# Editing an antibody Fv against a Treponema MazG-domain protein

The target is the NTP pyrophosphohydrolase MazG putative catalytic core domain-containing protein from Treponema.

Target sequence: MSETTDWETKKFNELFDDEIRVLTRRRENSKDCSIEDLQGTLDALYILEGNNIDGRSKVHEIALSASIAAYEKFIEDWKNEK

Starting Fv, numbered sequentially along each chain: VH: QVQLQESGPGLVKPSETLSLTCTVSGFSVSSRDSHWVRQAPGKGLEWLGVIYSDGGTLYNTPFTSRLTISVDTSKNQFSLKLSSVTAADTAVYYCARRDSSSLLHWGQGTLVTVSS VL: EIVLTQSPDFQSVTPKEKVTITCRASQSIYFSLHWYQQKPDQSPKLLIKHAMIQQSGIPSRFSGSGSGTDFTLTINSLEAEDAATYYCQQTRSGRLTFGQGTKLEIK

Predicted complex (target, then binder):
């Protein structure tokens, strides 16, 4: 257990949960929200991830990882309902 | 549903070239990165290399002089060629497809034995 | 090259017990660590991605944690079918690497 990884995990989980909450509200409140739209955003996040490996701060790296993971999970769960 | 299937000779003579093909169904071979991974009997997984959707390749360092990965989009296949094989190249060879951030789809694997 | 070192190499375990497997990276890979399960004569199966996100269809008893260089796979109530070899794998580098594997056997 590393003291530096504890804050990273807490931050990751916080940002992941926040993103899931935002996506849930967006799906509930927007008739135009679709799996295709969310996949488009996710694909853009992959491109962002690949473009600047050495230039992002640690907090920004965590935020990007959490957003990607959240979009992946949300889309996967949505597909499994149908 | 994505499916991958390895094919090729199960026996290769030393010093010759090992050649395998992975047939992809359910999706275009060029829509995601395509990987080769091998596993010697009783040993762990060893990543060999990748061919990206744009045709670029990256090989594991020990294999850069012997390994070629290529794609045939008309047949929806990608291939492995490993030259100058020895008994140390005996392994189960897997093709795998990256989906999102990880290797989600794997073939069943094919054993290739290098022996005289 | 990013080296992943797993511990232990082998573990003999009793059903219903909690099992912990560790993976240590030679440099920070943030959350780009994934766990696979491989049963005899089968191809690897993805269990956990991004260090802690469970893949769809995977039993809830499997969980992952960690970031940076130290990662853990936990099986909270071991089942007999969980006897397998487990691998960690990183995607921070374009050259992927796997840990050496951890074999779990049932007592």
């Amino acid at each position: 257990m590393s003291e530096t990884t504890d804050w990273e995990t807490k931050k990751f989980n916080e940002l992941f949960d926040d993103e899931i909450r935002v996506l849930t509200r967006r799906r509930e409140n927007s008739k135009d929200c679709s799996i295709e739209d969310l996949q488009g955003t996710l694909d853009a996040l992959y491109i962002l991830e690949g473009n600047n490996i050495d230039g992002r701060s640690k907090v920004h790296e965590i935020a990007l990882s959490a957003s990607i993971a959240a979009y992946e999970k949300f889309i996967e769960d949505w597909k499994n309902e149908k | 549903q994505v499916q991958l299937q390895e094919s090729g000779p199960g026996l290769v003579k030393p010093s010759e070239t090992l050649s395998l093909t992975c047939t992809v169904s359910g999706f275009s071979v060029s829509s995601r990165d395509s990987h080769w991974v091998r596993q010697a009997p009783g040993k762990g997984l060893e990543w060999l290399g990748v061919i990206y959707s744009d045709g670029g390749t990256l090989y594991n360092t020990p294999f850069t002089s012997r390994l070629t990965i290529s794609v045939d989009t008309s047949k929806n296949q990608f291939s492995l060629k490993l030259s100058s094989v020895t008994a140390a190249d005996t392994a189960v060879y897997y093709c795998a497809r990256r989906d999102s951030s990880s290797l989600l789809h794997w073939g069943q694997g094919t054993l290739v034995t290098v022996s005289s | 090259e990013i080296v992943l070192t797993q511990s232990p190499d082998f573990q003999s375990v009793t059903p219903k017990e909690k099992v912990t497997i560790t993976c240590r990276a030679s440099q920070s890979i943030y959350f780009s660590l994934h766990w696979y399960q491989q049963k005899p004569d089968q191809s690897p199966k993805l269990l956990i991605k991004h260090a802690m996100i469970q893949q769809s269809g995977i039993p809830s008893r499997f969980s992952g944690s960690g970031s940076g260089t130290d990662f853990t796979l936990t099986i909270n109530s071991l089942e007999a079918e969980d006897a397998a070899t487990y691998y960690c794998q990183q995607t921070r580098s374009g050259r992927l690497t796997f840990g050496q594997g951890t074999k779990l056997e049932i007592k």

All structures and binding outcomes here are computational predictions, and none has been measured.

## VH R32→K, VL Y30→L and VL F31→S

Problem: In the starting template, VH R32 grazes target D43, VL Y30 rests against target E61, and VL F31 nestles among target E8, T9, F12, I62 and S65. What happens with lysine, leucine and serine, respectively?

Solution: The modelled interface deteriorates sharply, and the variant cannot be placed reliably. Losing the well-surrounded VL F31 ring is a plausible cause, although the edits are not separated.

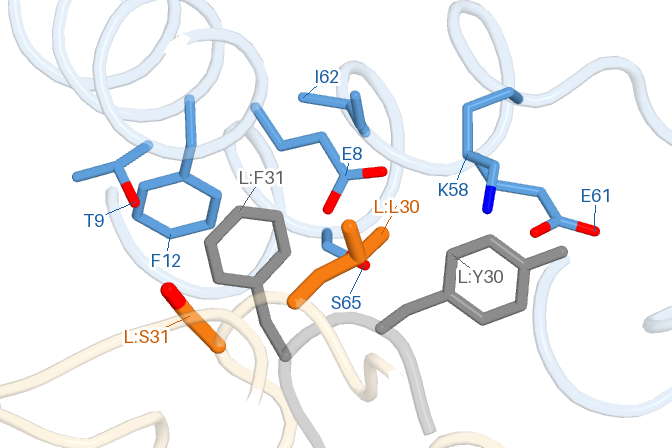
VL F31→S and Y30→L near target F12, E61 and I62, with old side chains gray, new ones orange and target residues blue. Each close-up shows one of several predicted models, with close polar atoms joined by dashes; the text goes by what most predictions agree on, which may be fewer bonds.

## VL Y30→F, S32→K and S56→G

Problem: VL Y30 lies against target E61, VL S32 has no steady partner, and VL S56 meets target E76 with a backbone hydrogen bond. How do these edits fare together?

Solution: The modelled interface improves, and this variant becomes the template. VL F30 contacts target K58 and E61, VL K32 forms a salt bridge with target E49, and VL G56 only brushes E76. The new charge pair probably contributes.

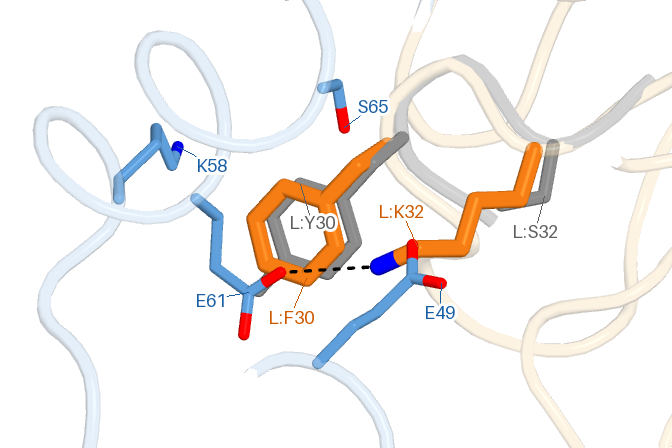
VL Y30→F and S32→K beside target E49, K58 and E61.

## VH S100→H

Problem: VH S100, in CDR-H3, lightly touches target Y46 and E72. What does histidine do here?

Solution: The modelled interface deteriorates. Histidine settles against target Y46, but neighboring VH S101 loses its backbone hydrogen bond to target E72. The larger side chain may crowd the loop.

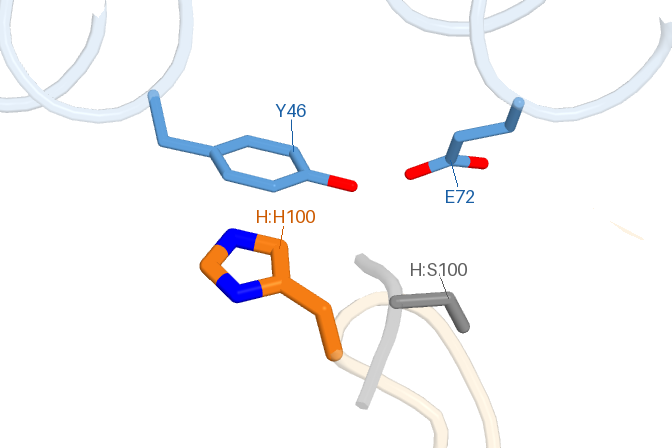
VH S100→H with target Y46 and E72.

## VL F30→Q, H50→F and M52→Y

Problem: VL F30 contacts target K58 and E61, VL H50 touches target A69 and hydrogen-bonds to E72, and VL M52 meets target T9 and F12. What follows from editing all three?

Solution: A large deterioration follows, with no dependable binding pose. Phenylalanine cannot supply histidine's hydrogen bond and tyrosine may be too bulky, but neither explanation is isolated.

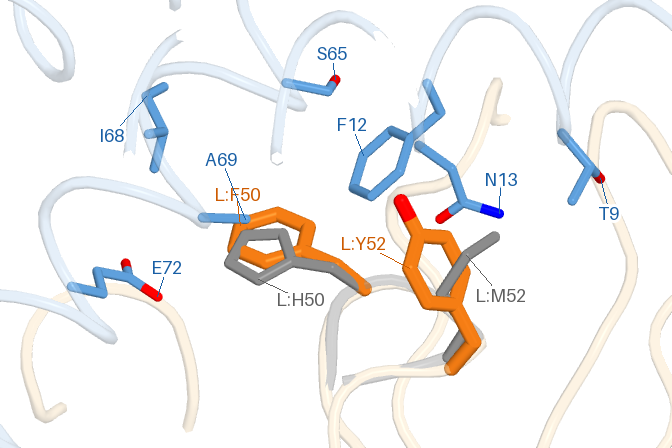
VL H50→F and M52→Y, overlaid on the template's pose, near target T9, F12, A69 and E72.

## VH S100→R, VH S101→I and VL K49→E

Problem: Target E72 receives light contact from VH S100, hydrogen bonds from VH S101 and a salt bridge from framework residue VL K49. How does this cluster respond?

Solution: The modelled interface deteriorates greatly, leaving the Fv's placement uncertain. Together, the edits remove a hydroxyl and put an acid beside target E72, which the added arginine apparently cannot offset.

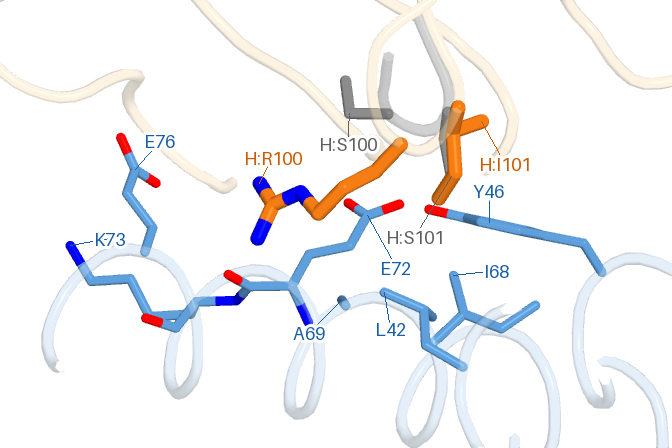
VH S100→R and S101→I, superimposed on the template's pose, near target Y46 and E72.

## VL M52→L

Problem: VL M52, in CDR-L2, lies against T9 and F12 on a target helix. Does exchanging one hydrophobic side chain for another matter?

Solution: It does: the modelled interface improves greatly, and leucine enters the template. VL L52 keeps the contact with target F12 and adds none, so contacts alone do not explain the gain. Its less flexible side chain may fit more readily.

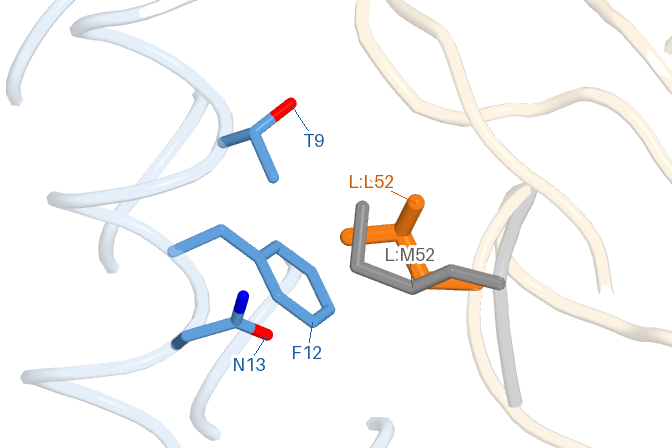
VL M52→L beside target T9, F12 and N13.

## VL F31→Y

Problem: VL F31 sits among target E8, T9, F12 and I62. What does adding a hydroxyl do?

Solution: The modelled interface deteriorates severely, and no reliable pose emerges. This pocket probably lacks the room or the hydrogen-bond partner that a buried hydroxyl needs.

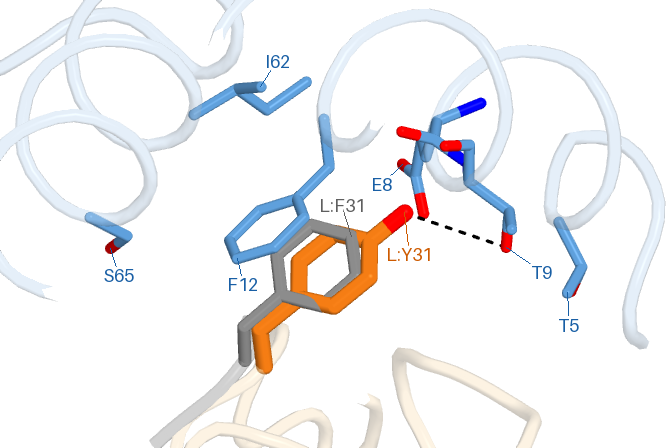
VL F31→Y among target E8, T9, F12 and I62.

## VH S101→N

Problem: VH S101 hydrogen-bonds to target E72 through both backbone and side chain. How does another polar residue compare?

Solution: With asparagine, the modelled interface deteriorates. It merely skims target Y46 and E72, and both bonds disappear. Serine's shorter reach seems to suit this geometry.

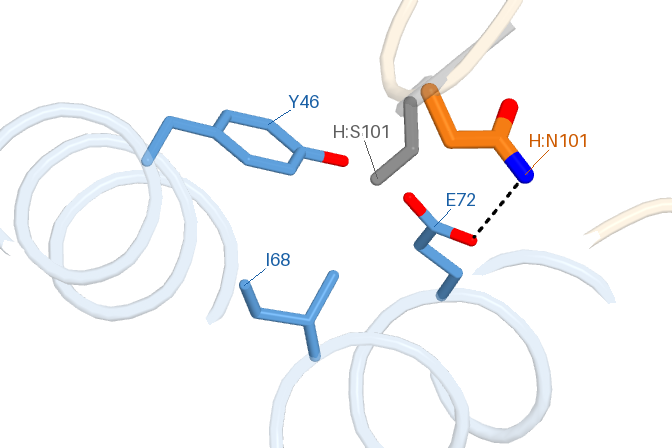
VH S101→N near target Y46, I68 and E72.

## VL R92→Y

Problem: VL R92, in CDR-L3, forms salt bridges with target D54 and E61 and bonds to target I53's backbone, but lies near the positive target R56. What does a neutral ring change?

Solution: The modelled interface deteriorates. Tyrosine finds no steady contact, suggesting that arginine's attractions outweigh the nearby repulsion.

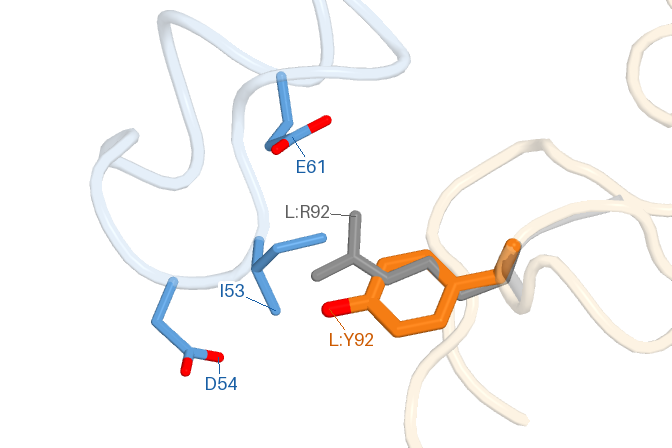
VL R92→Y with target I53, D54 and E61.

## VL F30→H

Problem: VL F30 leans on target K58 and E61. How does a smaller, more polar ring fare?

Solution: The modelled interface is essentially unchanged, and the template keeps phenylalanine. Histidine still contacts target E61, although VL R92 loses both its bridge to E61 and its proximity to target R56. These changes may roughly cancel.

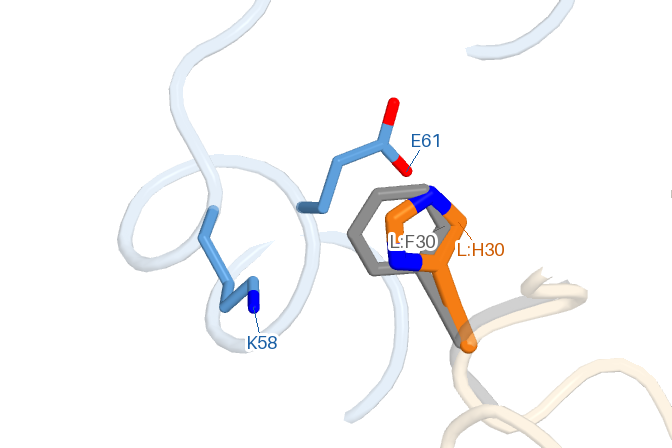
VL F30→H beside target K58 and E61.

## VH R32→N, VH R98→Y and VL F30→Q

Problem: VH R32 now forms a salt bridge with target D43, VH R98 has no steady target contact, and VL F30 meets target K58 and E61. What do these edits bring?

Solution: They bring a large deterioration. VL Q30 hydrogen-bonds to target E61, but neither new VH residue engages the target, and the D43 bridge is gone. Removing positive charge opposite an acidic surface may contribute, though the effects are entangled.

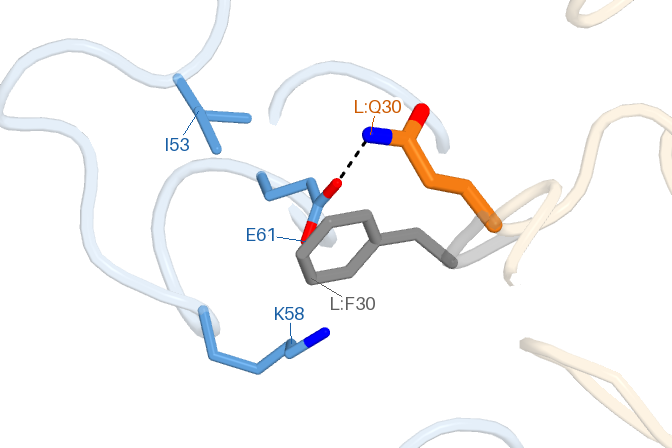
VL F30→Q near target I53, K58 and E61.

## VL K32→S

Problem: In the current template, VL K32 bridges target E49 and E61, close to target R56. What happens when the starting serine returns?

Solution: The modelled interface deteriorates. Serine scarcely reaches target E49 and makes neither bridge. This single edit supports a contribution from lysine to the earlier combined improvement.

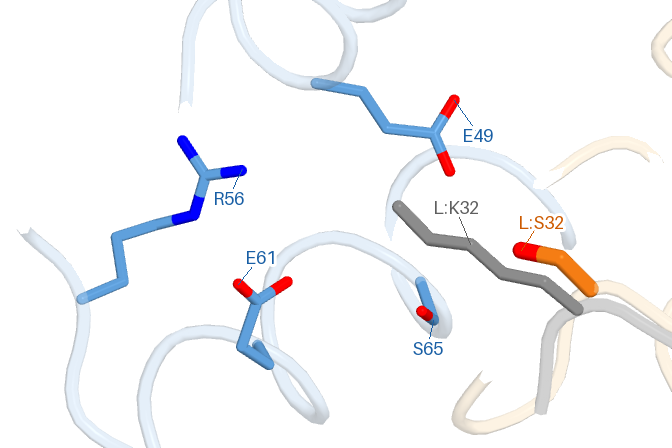
VL K32→S with target E49, R56 and E61.

## VL K32→E

Problem: VL K32 pairs with target E49 and E61, yet shares its charge with nearby target R56. What does reversing that charge do?

Solution: The modelled interface deteriorates steeply, with no trustworthy pose. Repulsion from the target glutamates probably exceeds any attraction to R56.

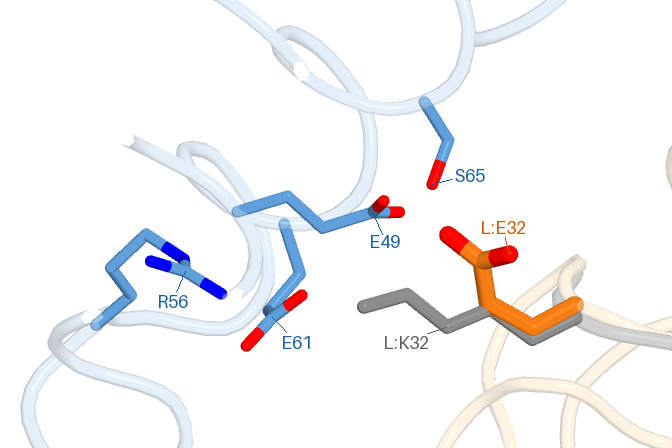
VL K32→E, overlaid on the template's pose, near target E49, R56 and E61.

## VH R32→H, VL K49→N and VL Q55→H

Problem: VH R32 bridges target D43, VL K49 bridges target E72, and VL Q55 hydrogen-bonds to target E76. How do these polar replacements compare?

Solution: The deterioration is large. VH H32 has no steady contact, VL N49 grazes target E72, and VL H55 brushes target K73 and E76. The lost salt bridges are likely causes, though their shares are unknown.

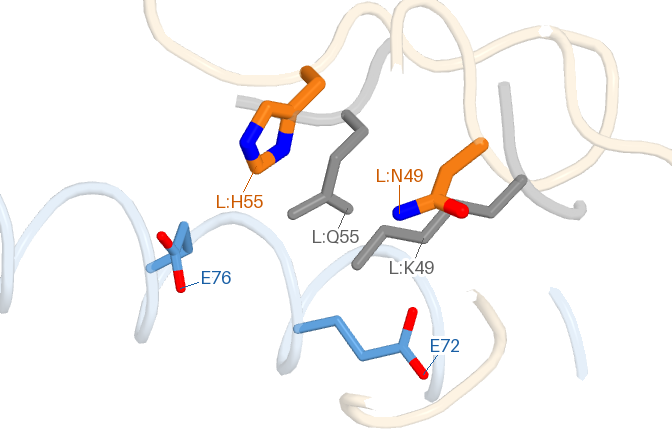
VL K49→N and Q55→H beside target E72 and E76.

## VH R32→Y

Problem: VH R32, in CDR-H1, pairs with target D43. What happens when this position alone becomes tyrosine?

Solution: The modelled interface deteriorates. Tyrosine makes no lasting contact, and a new hydrogen bond from VH S100 to target E72 does not compensate. The D43 salt bridge appears useful in its own right.

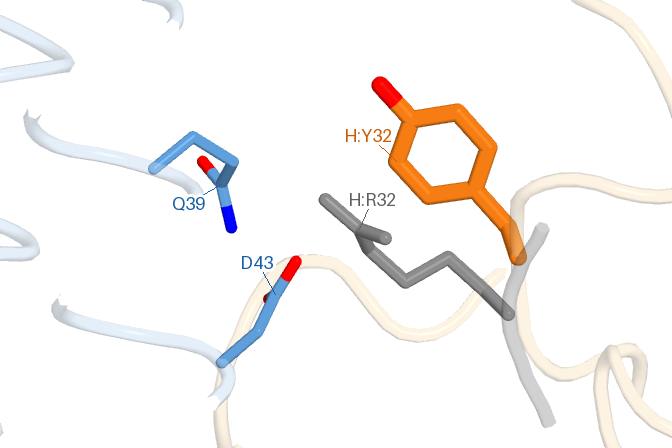
VH R32→Y near target Q39 and D43.

## VH D99→M, VL F30→E and VL F31→M

Problem: VH D99 has no steady target partner, VL F30 touches target K58 and E61, and VL F31 fills the pocket by target F12 and I62. How does this combination fare?

Solution: The modelled interface deteriorates heavily, and the pose is unresolved. Methionine may fill the pocket less well than a flat ring, while glutamate may repel target E61; either could contribute.

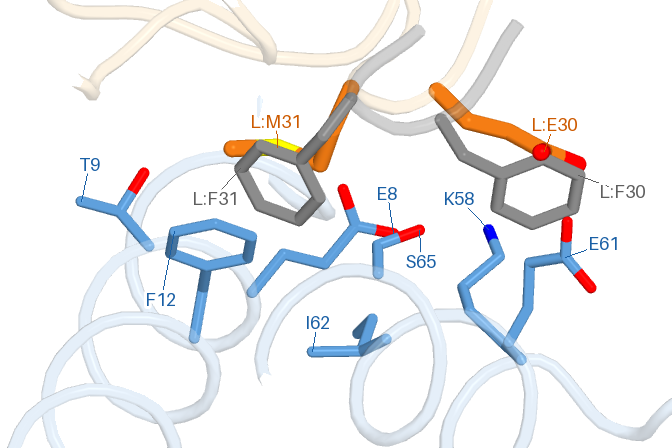
VL F31→M and F30→E among target F12, K58, E61 and I62.

## VL K32→Y

Problem: VL K32 makes salt bridges with target E49 and E61. What if an uncharged hydrogen-bond donor takes its place?

Solution: The modelled interface deteriorates sharply, even though tyrosine hydrogen-bonds to both glutamates and rests against target E49 and S65. Charge seems to matter more than contact here, and bulk may explain why tyrosine fares worse than serine.

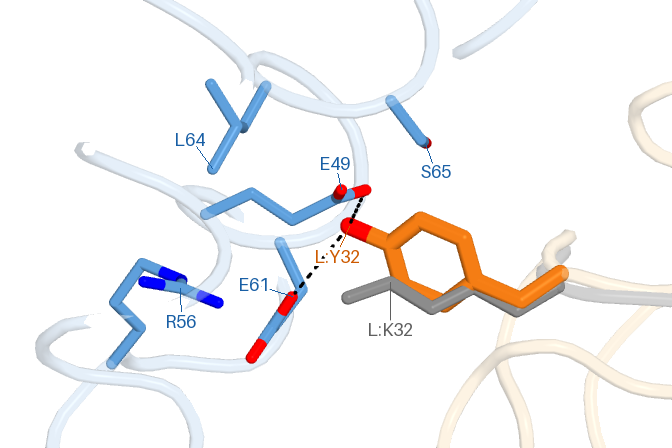
VL K32→Y with target E49, E61 and S65.

## VH S100→G

Problem: VH S100 now lies against target E72. What does removing its side chain do?

Solution: The modelled interface improves, and glycine joins the template. It only brushes target Y46, while the VH S101 backbone bond to target E72 and the VL Q55 bond to target E76 disappear, and VH D99 approaches the like-charged E72. These contacts do not explain the gain. Glycine may ease crowding or strain in the loop, consistent with histidine's poorer result.

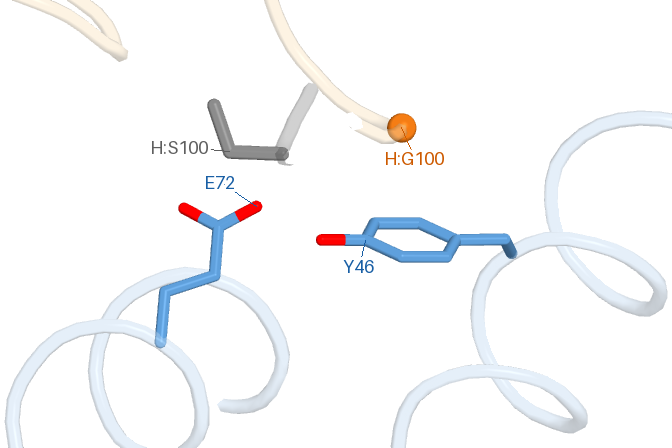
VH S100→G beside target Y46 and E72.

## The resulting design

The best design carries VH S100→G and VL Y30→F, S32→K, M52→L and S56→G. Its modelled interface is confidently predicted and greatly improved over the start.

Final sequences: VH: QVQLQESGPGLVKPSETLSLTCTVSGFSVSSRDSHWVRQAPGKGLEWLGVIYSDGGTLYNTPFTSRLTISVDTSKNQFSLKLSSVTAADTAVYYCARRDGSSLLHWGQGTLVTVSS VL: EIVLTQSPDFQSVTPKEKVTITCRASQSIFFKLHWYQQKPDQSPKLLIKHALIQQGGIPSRFSGSGSGTDFTLTINSLEAEDAATYYCQQTRSGRLTFGQGTKLEIK

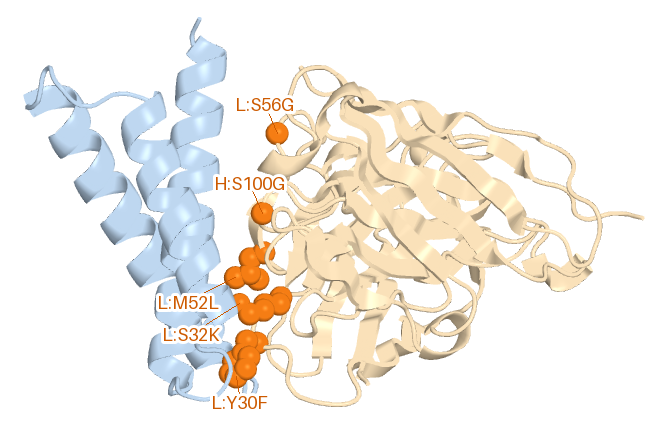
The whole final complex, with the target pale blue, the binder pale orange and side chains that differ from the start as orange spheres.

## What this target wants from a binder

The predictions favor a closely fitted hydrophobic patch around target F12: phenylalanine at VL 31 and leucine at VL 52, with VL I53 alongside.

Around that patch, they favor positive side chains facing target acids. Single edits support VL K32 at target E49, VL R92 near target E61 and VH R32 at target D43. Target E72 is held by a short hydrogen-bond donor, VH S101, together with VL K49 and H50, although those two are edited only in combinations.

Glycine is preferred at VH 100, while VL 30 accepts phenylalanine or histidine about equally. VL G56 reaches target E76 through its backbone, but its separate benefit is unknown.

The predictions argue against a hydroxyl on the VL 31 ring, larger side chains at VH 100 or 101, and loss of the salt-bridging charges, especially through glutamate or tyrosine at VL 32.